Researcher: This site asks a binder to satisfy acidic and basic side chains on neighbouring helices while fitting against the strand beside them. It belongs to a bacterial NADPH-dependent FMN reductase-like domain-containing protein, and the binder is a nanobody, numbered sequentially.

The target is: MNTLILNGSQSSGGSALDSWVGRYGASLERSGADVVEIVRLRDLGIKTCTGCWSCWWATPGLCALHDGMAGLYPKVVAADLVVWAVPLVLGAQNALTKKAQDRMIPLLHPYIELVSGESHHRRRYARYPDLALVVEPGLEDGERDVATVRRLFERFALNCRSRLSFFATTSMDPKEAADETRSA

The starting nanobody is: QVQLQESGGGLVQPGGSLRLSCAASGRDFRIDSMSWFRQAPGKEREFVATATHSGRRTFYADSVQGRFTVSRDNAKNTVYLQMNSLKPEDTAVYYCAIGIWSGRYRIYDYWGQGTQVTVSS

A model of the two together, with the target as the first chain:
Amino acid sequence: MNTLILNGSQSSGGSALDSWVGRYGASLERSGADVVEIVRLRDLGIKTCTGCWSCWWATPGLCALHDGMAGLYPKVVAADLVVWAVPLVLGAQNALTKKAQDRMIPLLHPYIELVSGESHHRRRYARYPDLALVVEPGLEDGERDVATVRRLFERFALNCRSRLSFFATTSMDPKEAADETRSA
Amino acid sequence: QVQLQESGGGLVQPGGSLRLSCAASGRDFRIDSMSWFRQAPGKEREFVATATHSGRRTFYADSVQGRFTVSRDNAKNTVYLQMNSLKPEDTAVYYCAIGIWSGRYRIYDYWGQGTQVTVSS
Repeated sequence: MNTLILNGSQSSGGSALDSWVGRYGASLERSGADVVEIVRLRDLGIKTCTGCWSCWWATPGLCALHDGMAGLYPKVVAADLVVWAVPLVLGAQNALTKKAQDRMIPLLHPYIELVSGESHHRRRYARYPDLALVVEPGLEDGERDVATVRRLFERFALNCRSRLSFFATTSMDPKEAADETRSA
Repeated sequence: QVQLQESGGGLVQPGGSLRLSCAASGRDFRIDSMSWFRQAPGKEREFVATATHSGRRTFYADSVQGRFTVSRDNAKNTVYLQMNSLKPEDTAVYYCAIGIWSGRYRIYDYWGQGTQVTVSS
């Protein structure tokens, strides 16, 4: 199983989320059957999506912006599972993970079809990975904030023609979270 | 529209057993925890048991540990509560709840209508 972990921490120098993600990834690999790659989103120099539509019409599947996202897209498409590790800031996902989500537009087809009675983009690729979400709540973030971010990621997964197959917060032990991921 | 339907309640003698079921519909709950709560007359609703989304981890209130067993069937979107060695103090309305059980975060978005369990001679 190919698992890609997108570490959304903005902090350099060994943040708590960096440590949690490292232990989670190591636990996923313990069976020897899993291939795990951790990508630190902060290292990609991600530019904000401009809404230019080039990835749909002019250069299908390729963003006009030149940054580390270009190397990320093939890894996402090849993965069986993409895990989003998302720190919360004032009850919402942080800006870095939001930028990365917005930049997933090149993976989608411009044409829309109905999926479960809702409008969604057609698939550009034969299959898409499952998604998982791990939230790092801040000290002031409550249960409602966590639930809201989870629902937004469920919607994001549908937009990617996928499903949210696992959810946790970083208050769960990383080894426990890894065990629950494999059960999904 | 999400619906939770409990069943299996009833009247039982002390020492007896009951098995509660809660069938969920209206969305995919394979990544949600499924929990049981109960409320006795004049008391606040209290936690009884939970099964994590995989069903591999279960947690119990101290008052039911060793007597009750929670399990789930993800193919049927159903959680069960096997209640053994029932005592009069187990008399309550039992509620199914579905939501998040992750570390310190306990969020129950969906609740059933409840099923009455009465333990008396």

Modeller: All structures and binding changes here are computed, not measured.

Researcher: Substitutions are always in the nanobody. Take histidine in place of Arg27, tyrosine in place of Ile31 and lysine in place of Thr52. The originals respectively pair with target Glu154, rest against Arg150, Leu164 and Ser165, and hydrogen-bond to Glu180. Does this compromise binding?

Modeller: Yes, severely, by prediction. No reliable pose emerges, so the cause is unclear.

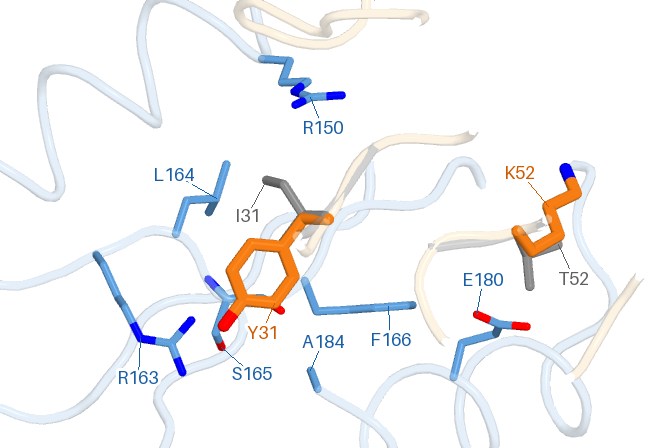
Tyr31 and Lys52 overlaid on the earlier pose near target Arg150 and Glu180, with old side chains gray, new ones orange and target residues blue. Throughout, dashed lines are the polar contacts of just the one model drawn; a bond that most other predictions lack is treated as absent in the text.

Researcher: What's the verdict on tyrosine in place of Asp32, histidine in place of Thr52 and asparagine in place of Arg57? Asp32 pairs with target Arg150, Thr52 bonds to Glu180, and Arg57 pairs with Glu176 and Asp179.

Modeller: Unfavorable: much weaker predicted binding, with no dependable placement. Several polar contacts are disturbed together, so none can be singled out.

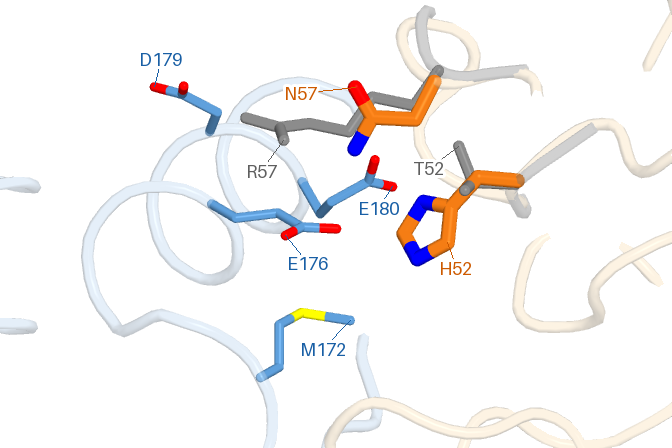
Asn57 and His52 overlaid on the earlier pose near target Glu176, Asp179 and Glu180.

Researcher: Does tyrosine in place of Asp32 gain binding alongside threonine in place of Ser102 and leucine in place of Ile107? Besides Asp32's salt bridge, Ser102 hydrogen-bonds to target Thr169 and Ser171, and Ile107 touches Glu143 and Val146.

Modeller: No, a large loss is predicted, and the pose is uncertain. Crowding is possible but unproven.

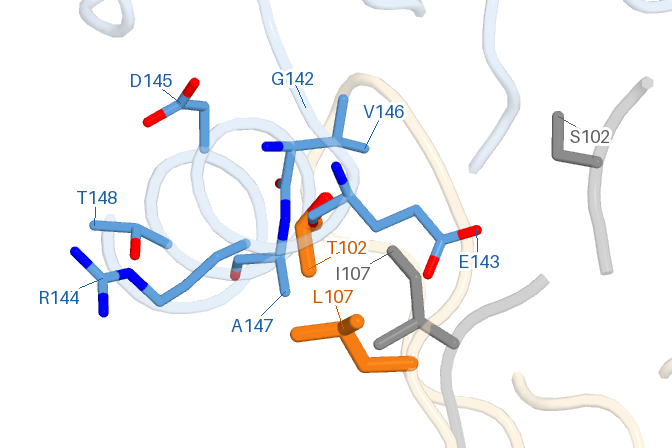
Thr102 and Leu107 overlaid on the earlier pose near target Glu143 and Val146.

Researcher: Arg104 in CDR3 bonds through its backbone to target Ser171. Is asparagine in place of Arg104 predicted to bind better?

Modeller: No, far worse, without a credible pose. A backbone bond doesn't explain that; perhaps positive charge matters near target Asp141.

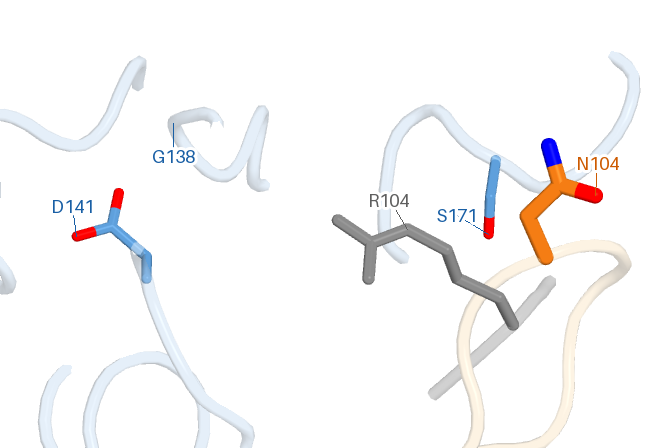
Asparagine in place of Arg104, with target Gly138, Asp141 and Ser171.

Researcher: Tyr105 lies against target Pro137, Glu143, Val146, Thr169 and Ser171. What's arginine in place of Tyr105 likely to do?

Modeller: Likely diminish binding greatly, and the placement becomes unreliable. A flexible, charged chain probably cannot cover that partly nonpolar patch as a ring does.

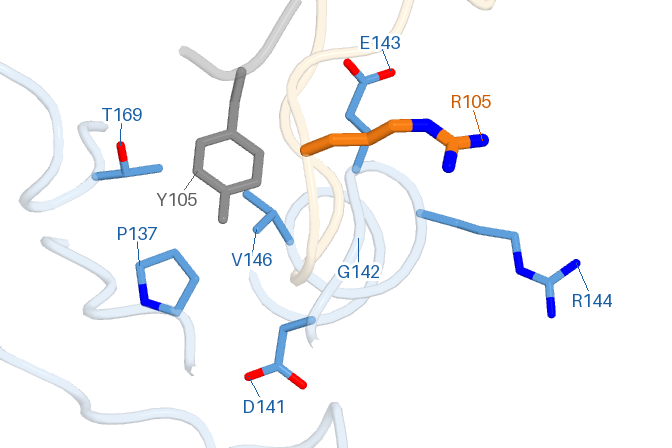
Arg105 overlaid on the earlier pose near target Pro137, Glu143 and Val146.

Researcher: His53 in CDR2 touches target Phe166 and hydrogen-bonds to Glu180, while Ile107 meets Glu143 and Val146. Do proline in place of His53 and histidine in place of Ile107 compromise binding?

Modeller: No, they're a predicted improvement, and this becomes the current lead. Pro53 only grazes target Glu180, His107 contacts Arg144 and Ala147, and nanobody Ile31 gains a backbone bond to target Arg150. Proline may stiffen CDR2, though either substitution could be responsible.

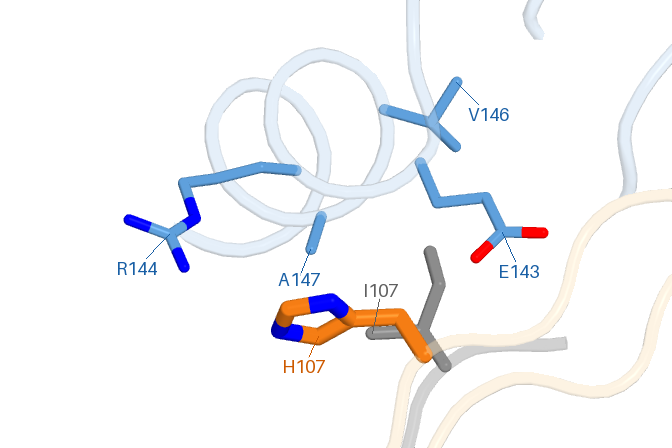
Histidine in place of Ile107, with target Glu143, Arg144, Val146 and Ala147.

Researcher: What's the verdict on lysine in place of Arg27, Ser54 and Arg104 together? Arg27 pairs with target Glu154 but sits near the like-charged Arg150, Ser54 bonds to Glu180, and Arg104's backbone holds Ser171.

Modeller: Favorable: stronger predicted binding, so all three join the current lead. Lys27 barely reaches target Glu154, Lys54 bonds to the backbone of Glu180 and Thr181, and Lys104 keeps its charge and the Ser171 bond. Less repulsion and new backbone bonds may both help.

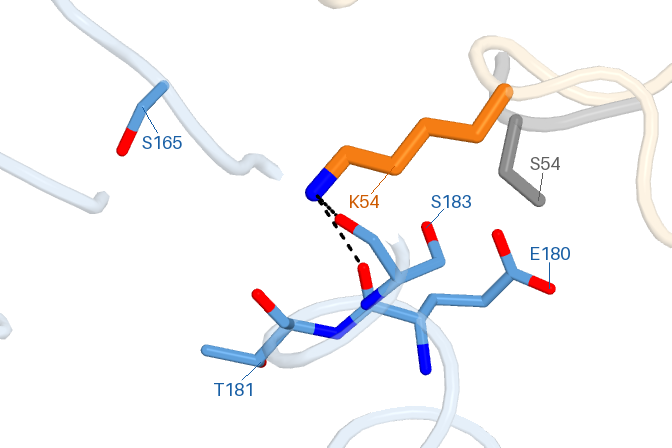
Lysine in place of Ser54, with target Glu180 and Thr181.

Researcher: Do tyrosine in place of Thr52, asparagine in place of Arg57 and tyrosine in place of Gly99 gain binding? Thr52 now skims target Glu180, Arg57 pairs with Glu176, and Gly99 brushes Arg150.

Modeller: No, predicted binding falls sharply, with no trustworthy pose. Rings may not fit where such small residues sit.

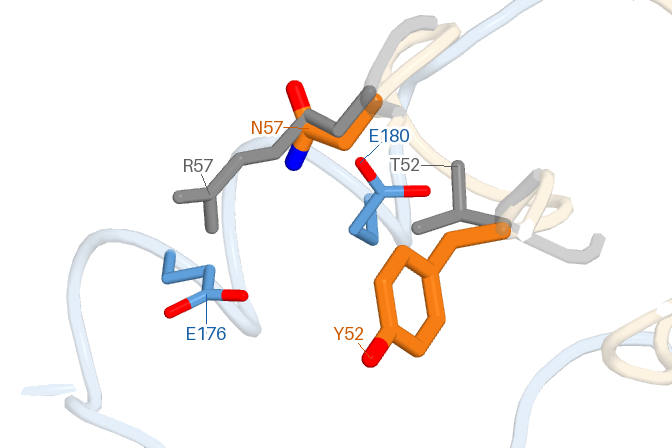
Tyr52 and Asn57 overlaid on the earlier pose near target Glu176 and Glu180.

Researcher: Ile31 covers target Arg150, Glu154 and Leu164 through Phe167, while Ile100 meets Ala147, Arg150 and Phe167. Is valine in place of both predicted to bind better?

Modeller: No, much worse. Val31 loses target Arg150 and Glu154, and Val100 loses Ala147. Each is only one carbon smaller, suggesting that reaching this helix matters for at least one.

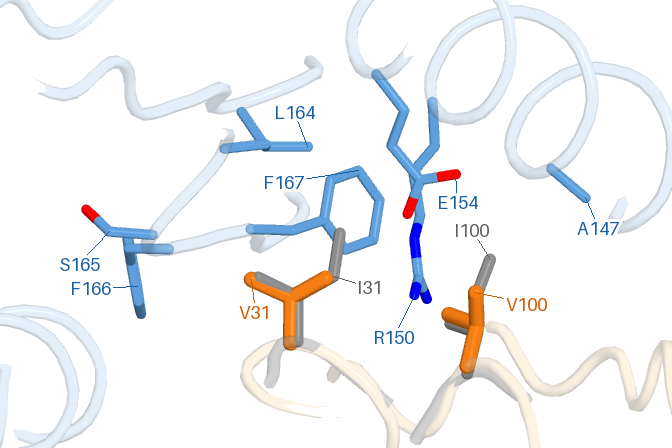
Val31 and Val100, with target Ala147, Arg150, Glu154 and Phe167.

Researcher: Arg57 lies along target Glu176 and forms a salt bridge with it. What's leucine in place of Arg57 likely to do?

Modeller: Likely enhance binding, making this the current lead. Leu57 still rests on target Glu176, while nanobody Lys54 and Arg56 gain hydrogen bonds to Glu180. The salt bridge seems dispensable, and a compact nonpolar side chain may let CDR2 settle closer.

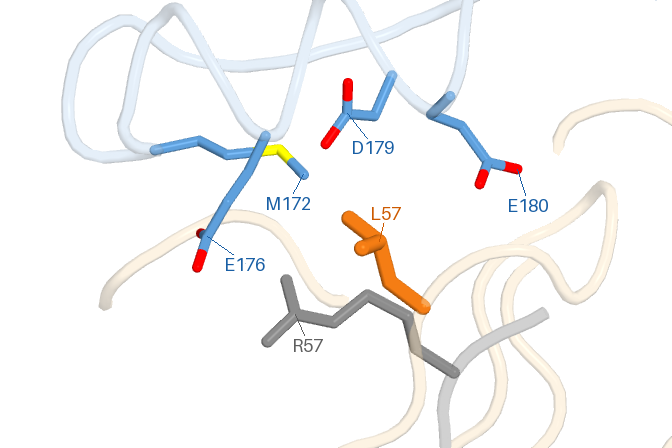
Leucine in place of Arg57, with target Met172, Glu176 and Glu180.

Researcher: Asp32 pairs with target Arg150, and Lys54 holds the backbone of Glu180 and Thr181. Do tyrosine in place of Asp32 and serine in place of Lys54 compromise binding?

Modeller: Yes, the predicted loss is large. Tyr32 hydrogen-bonds to target Arg150 and Glu154, and Ser54 to Glu180. But the salt bridge at 32 goes, as do backbone bonds involving nanobody Ile31 and Arg56, and the replacements apparently don't compensate.

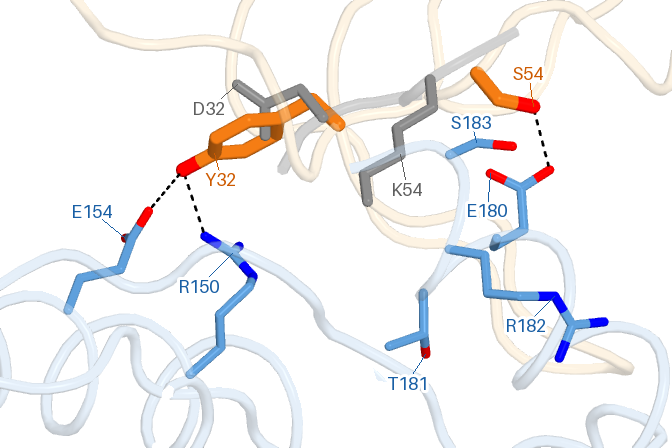
Ser54 and Tyr32, with target Arg150, Glu154 and Glu180.

Researcher: What's the verdict on tryptophan in place of Arg30 and leucine in place of Gly103? Arg30 leans on target Arg163 despite their like charges, and Gly103 grazes Ser171 and Met172.

Modeller: Unfavorable: far weaker predicted binding and no settled pose. Added bulk at either position could outweigh any relief from repulsion.

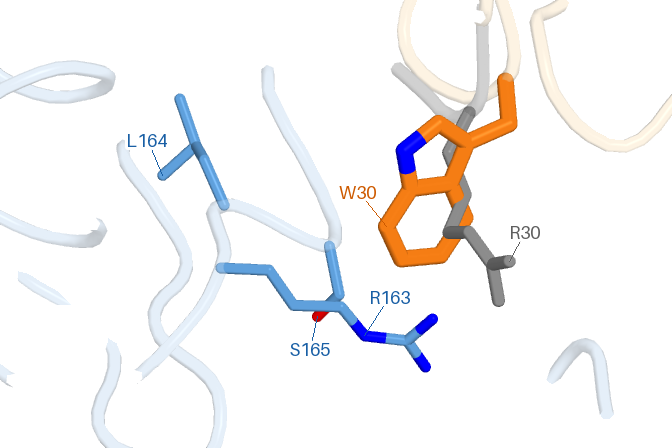
Tryptophan in place of Arg30, with target Arg163, Leu164 and Ser165.

Researcher: Do leucine in place of Asp32, alanine in place of Gly103 and lysine in place of Arg106 gain binding? The originals pair with target Arg150, skim Ser171 and Met172, and bond through the backbone to Glu143, respectively.

Modeller: No, a steep loss is predicted, with the placement in doubt. Leucine cannot balance target Arg150's charge, though the other substitutions may contribute.

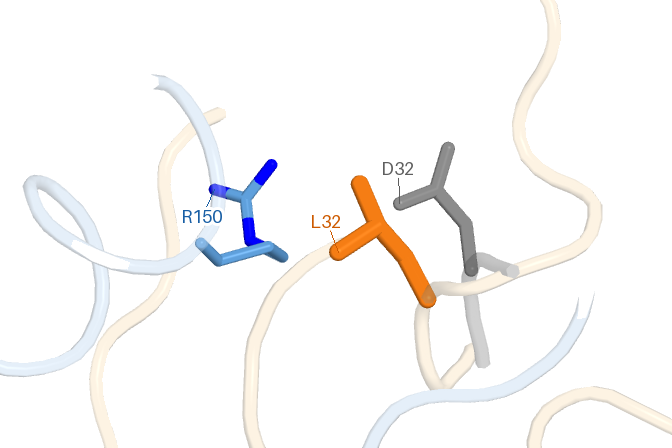
Leucine in place of Asp32, with target Arg150.

Researcher: Ile31 and Ile100 both press against target Arg150 and the adjacent 164–167 stretch. Are threonine in place of Ile31 and asparagine in place of Ile100 predicted to bind better?

Modeller: No, far worse, and no convincing pose emerges. Smaller polar side chains probably fill this largely nonpolar contact poorly.

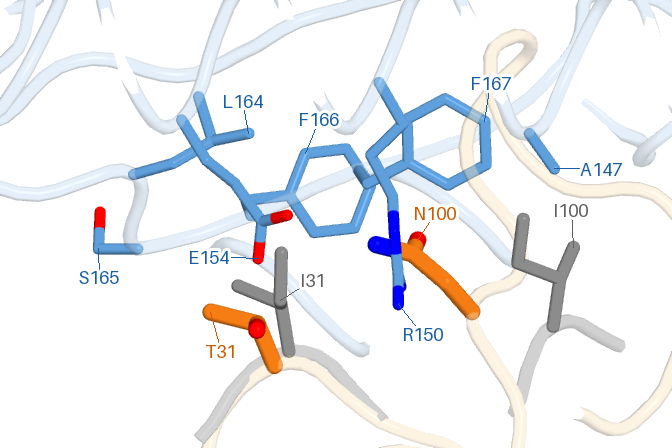
Thr31 and Asn100 overlaid on the earlier pose near target Arg150, Leu164 and Phe167.

Researcher: Ile31 spans target Arg150, Glu154 and Leu164 through Phe166. What's tyrosine in place of Ile31 likely to do alone?

Modeller: Likely diminish binding greatly. Tyr31 keeps the backbone bond to target Arg150 and adds a bond to Arg163, but loses Glu154, Leu164 and Phe166. The ring seems too large to sit where isoleucine does.

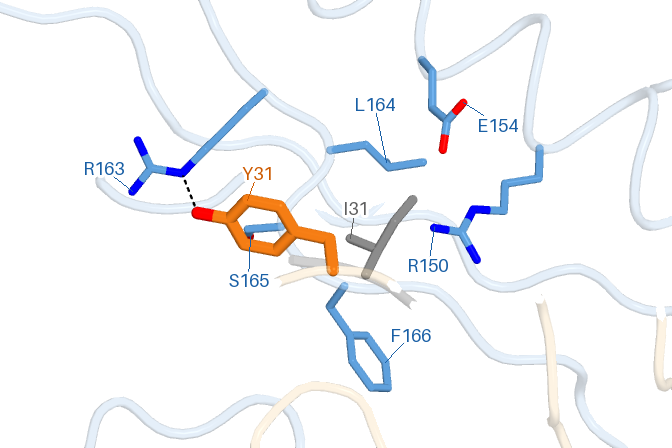
Tyrosine in place of Ile31, with target Arg150, Arg163 and Leu164.

Researcher: Do histidine in place of Arg56, serine in place of Gly103 and aspartate in place of His107 compromise binding? Arg56 bonds to the target backbone at Asp179, Glu180 and Arg182, Gly103 brushes Ser171 and Met172, and His107 touches Ala147.

Modeller: Yes, heavily, by prediction, leaving no reliable pose. Histidine may lack the reach for those bonds, but the effects can't be separated.

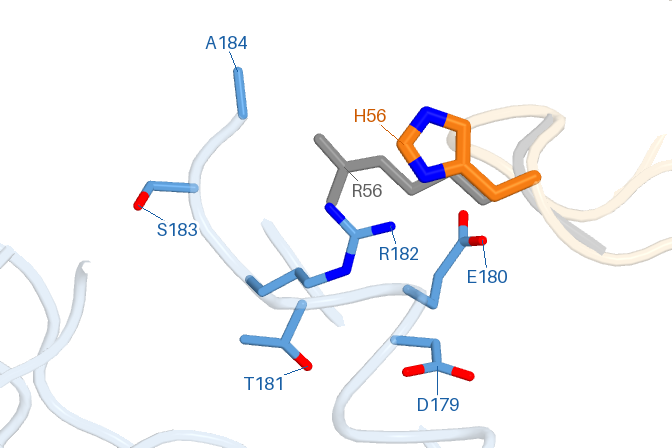
His56 overlaid on the earlier pose near target Asp179, Glu180 and Arg182.

Researcher: Thr52 now sits against target Glu180 and hydrogen-bonds to it. What's the verdict on proline in place of Thr52?

Modeller: Unfavorable: much weaker predicted binding, with an uncertain pose. Proline removes the hydroxyl and, next to nanobody Pro53, may distort the loop.

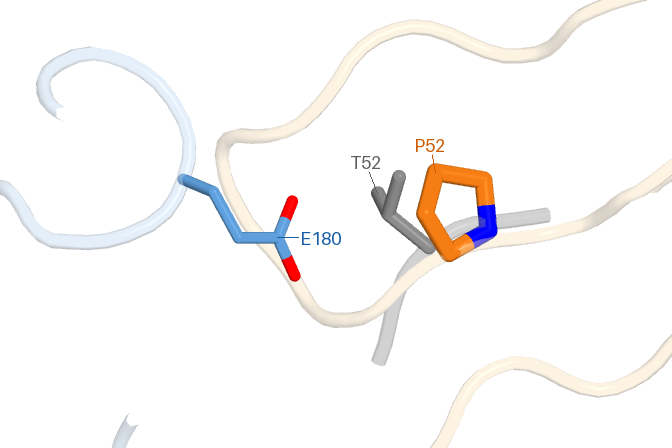
Pro52 overlaid on the earlier pose near target Glu180.

Researcher: Which design is best overall?

Modeller: The current lead, carrying Lys27, Pro53, Lys54, Leu57, Lys104 and His107. It is predicted to bind far better than the start, with a confidently modelled interface.

Its sequence is: QVQLQESGGGLVQPGGSLRLSCAASGKDFRIDSMSWFRQAPGKEREFVATATPKGRLTFYADSVQGRFTVSRDNAKNTVYLQMNSLKPEDTAVYYCAIGIWSGKYRHYDYWGQGTQVTVSS

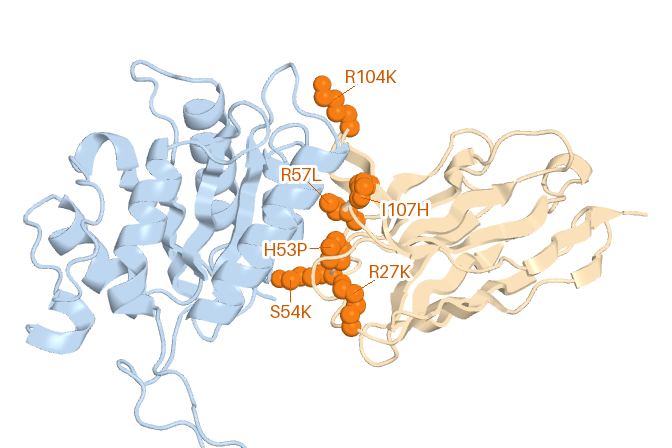
The final complex, target pale blue and nanobody pale orange, with side chains that differ from the start as orange spheres.

Researcher: What does this target want from a binder?

Modeller: The predictions favor isoleucine-sized nonpolar side chains at nanobody positions 31 and 100, around target Arg150 and the 164–167 stretch, with Asp32 and Asp109 balancing target Arg150 and Arg151. In CDR3, they favor Ser102 bonding to target Thr169, a positive residue at 104, and Tyr105 over target Pro137 and Val146. In CDR2, they favor Thr52's hydroxyl at target Glu180, long basic residues at 54 and 56 reaching the nearby target backbone, and leucine at 57 against target Glu176.

They disfavor tyrosine at 31, arginine at 105, asparagine at 104 and proline at 52. Shrinking both isoleucines, or replacing Asp32 or Gly103, also looks risky, although that evidence comes only from combined substitutions.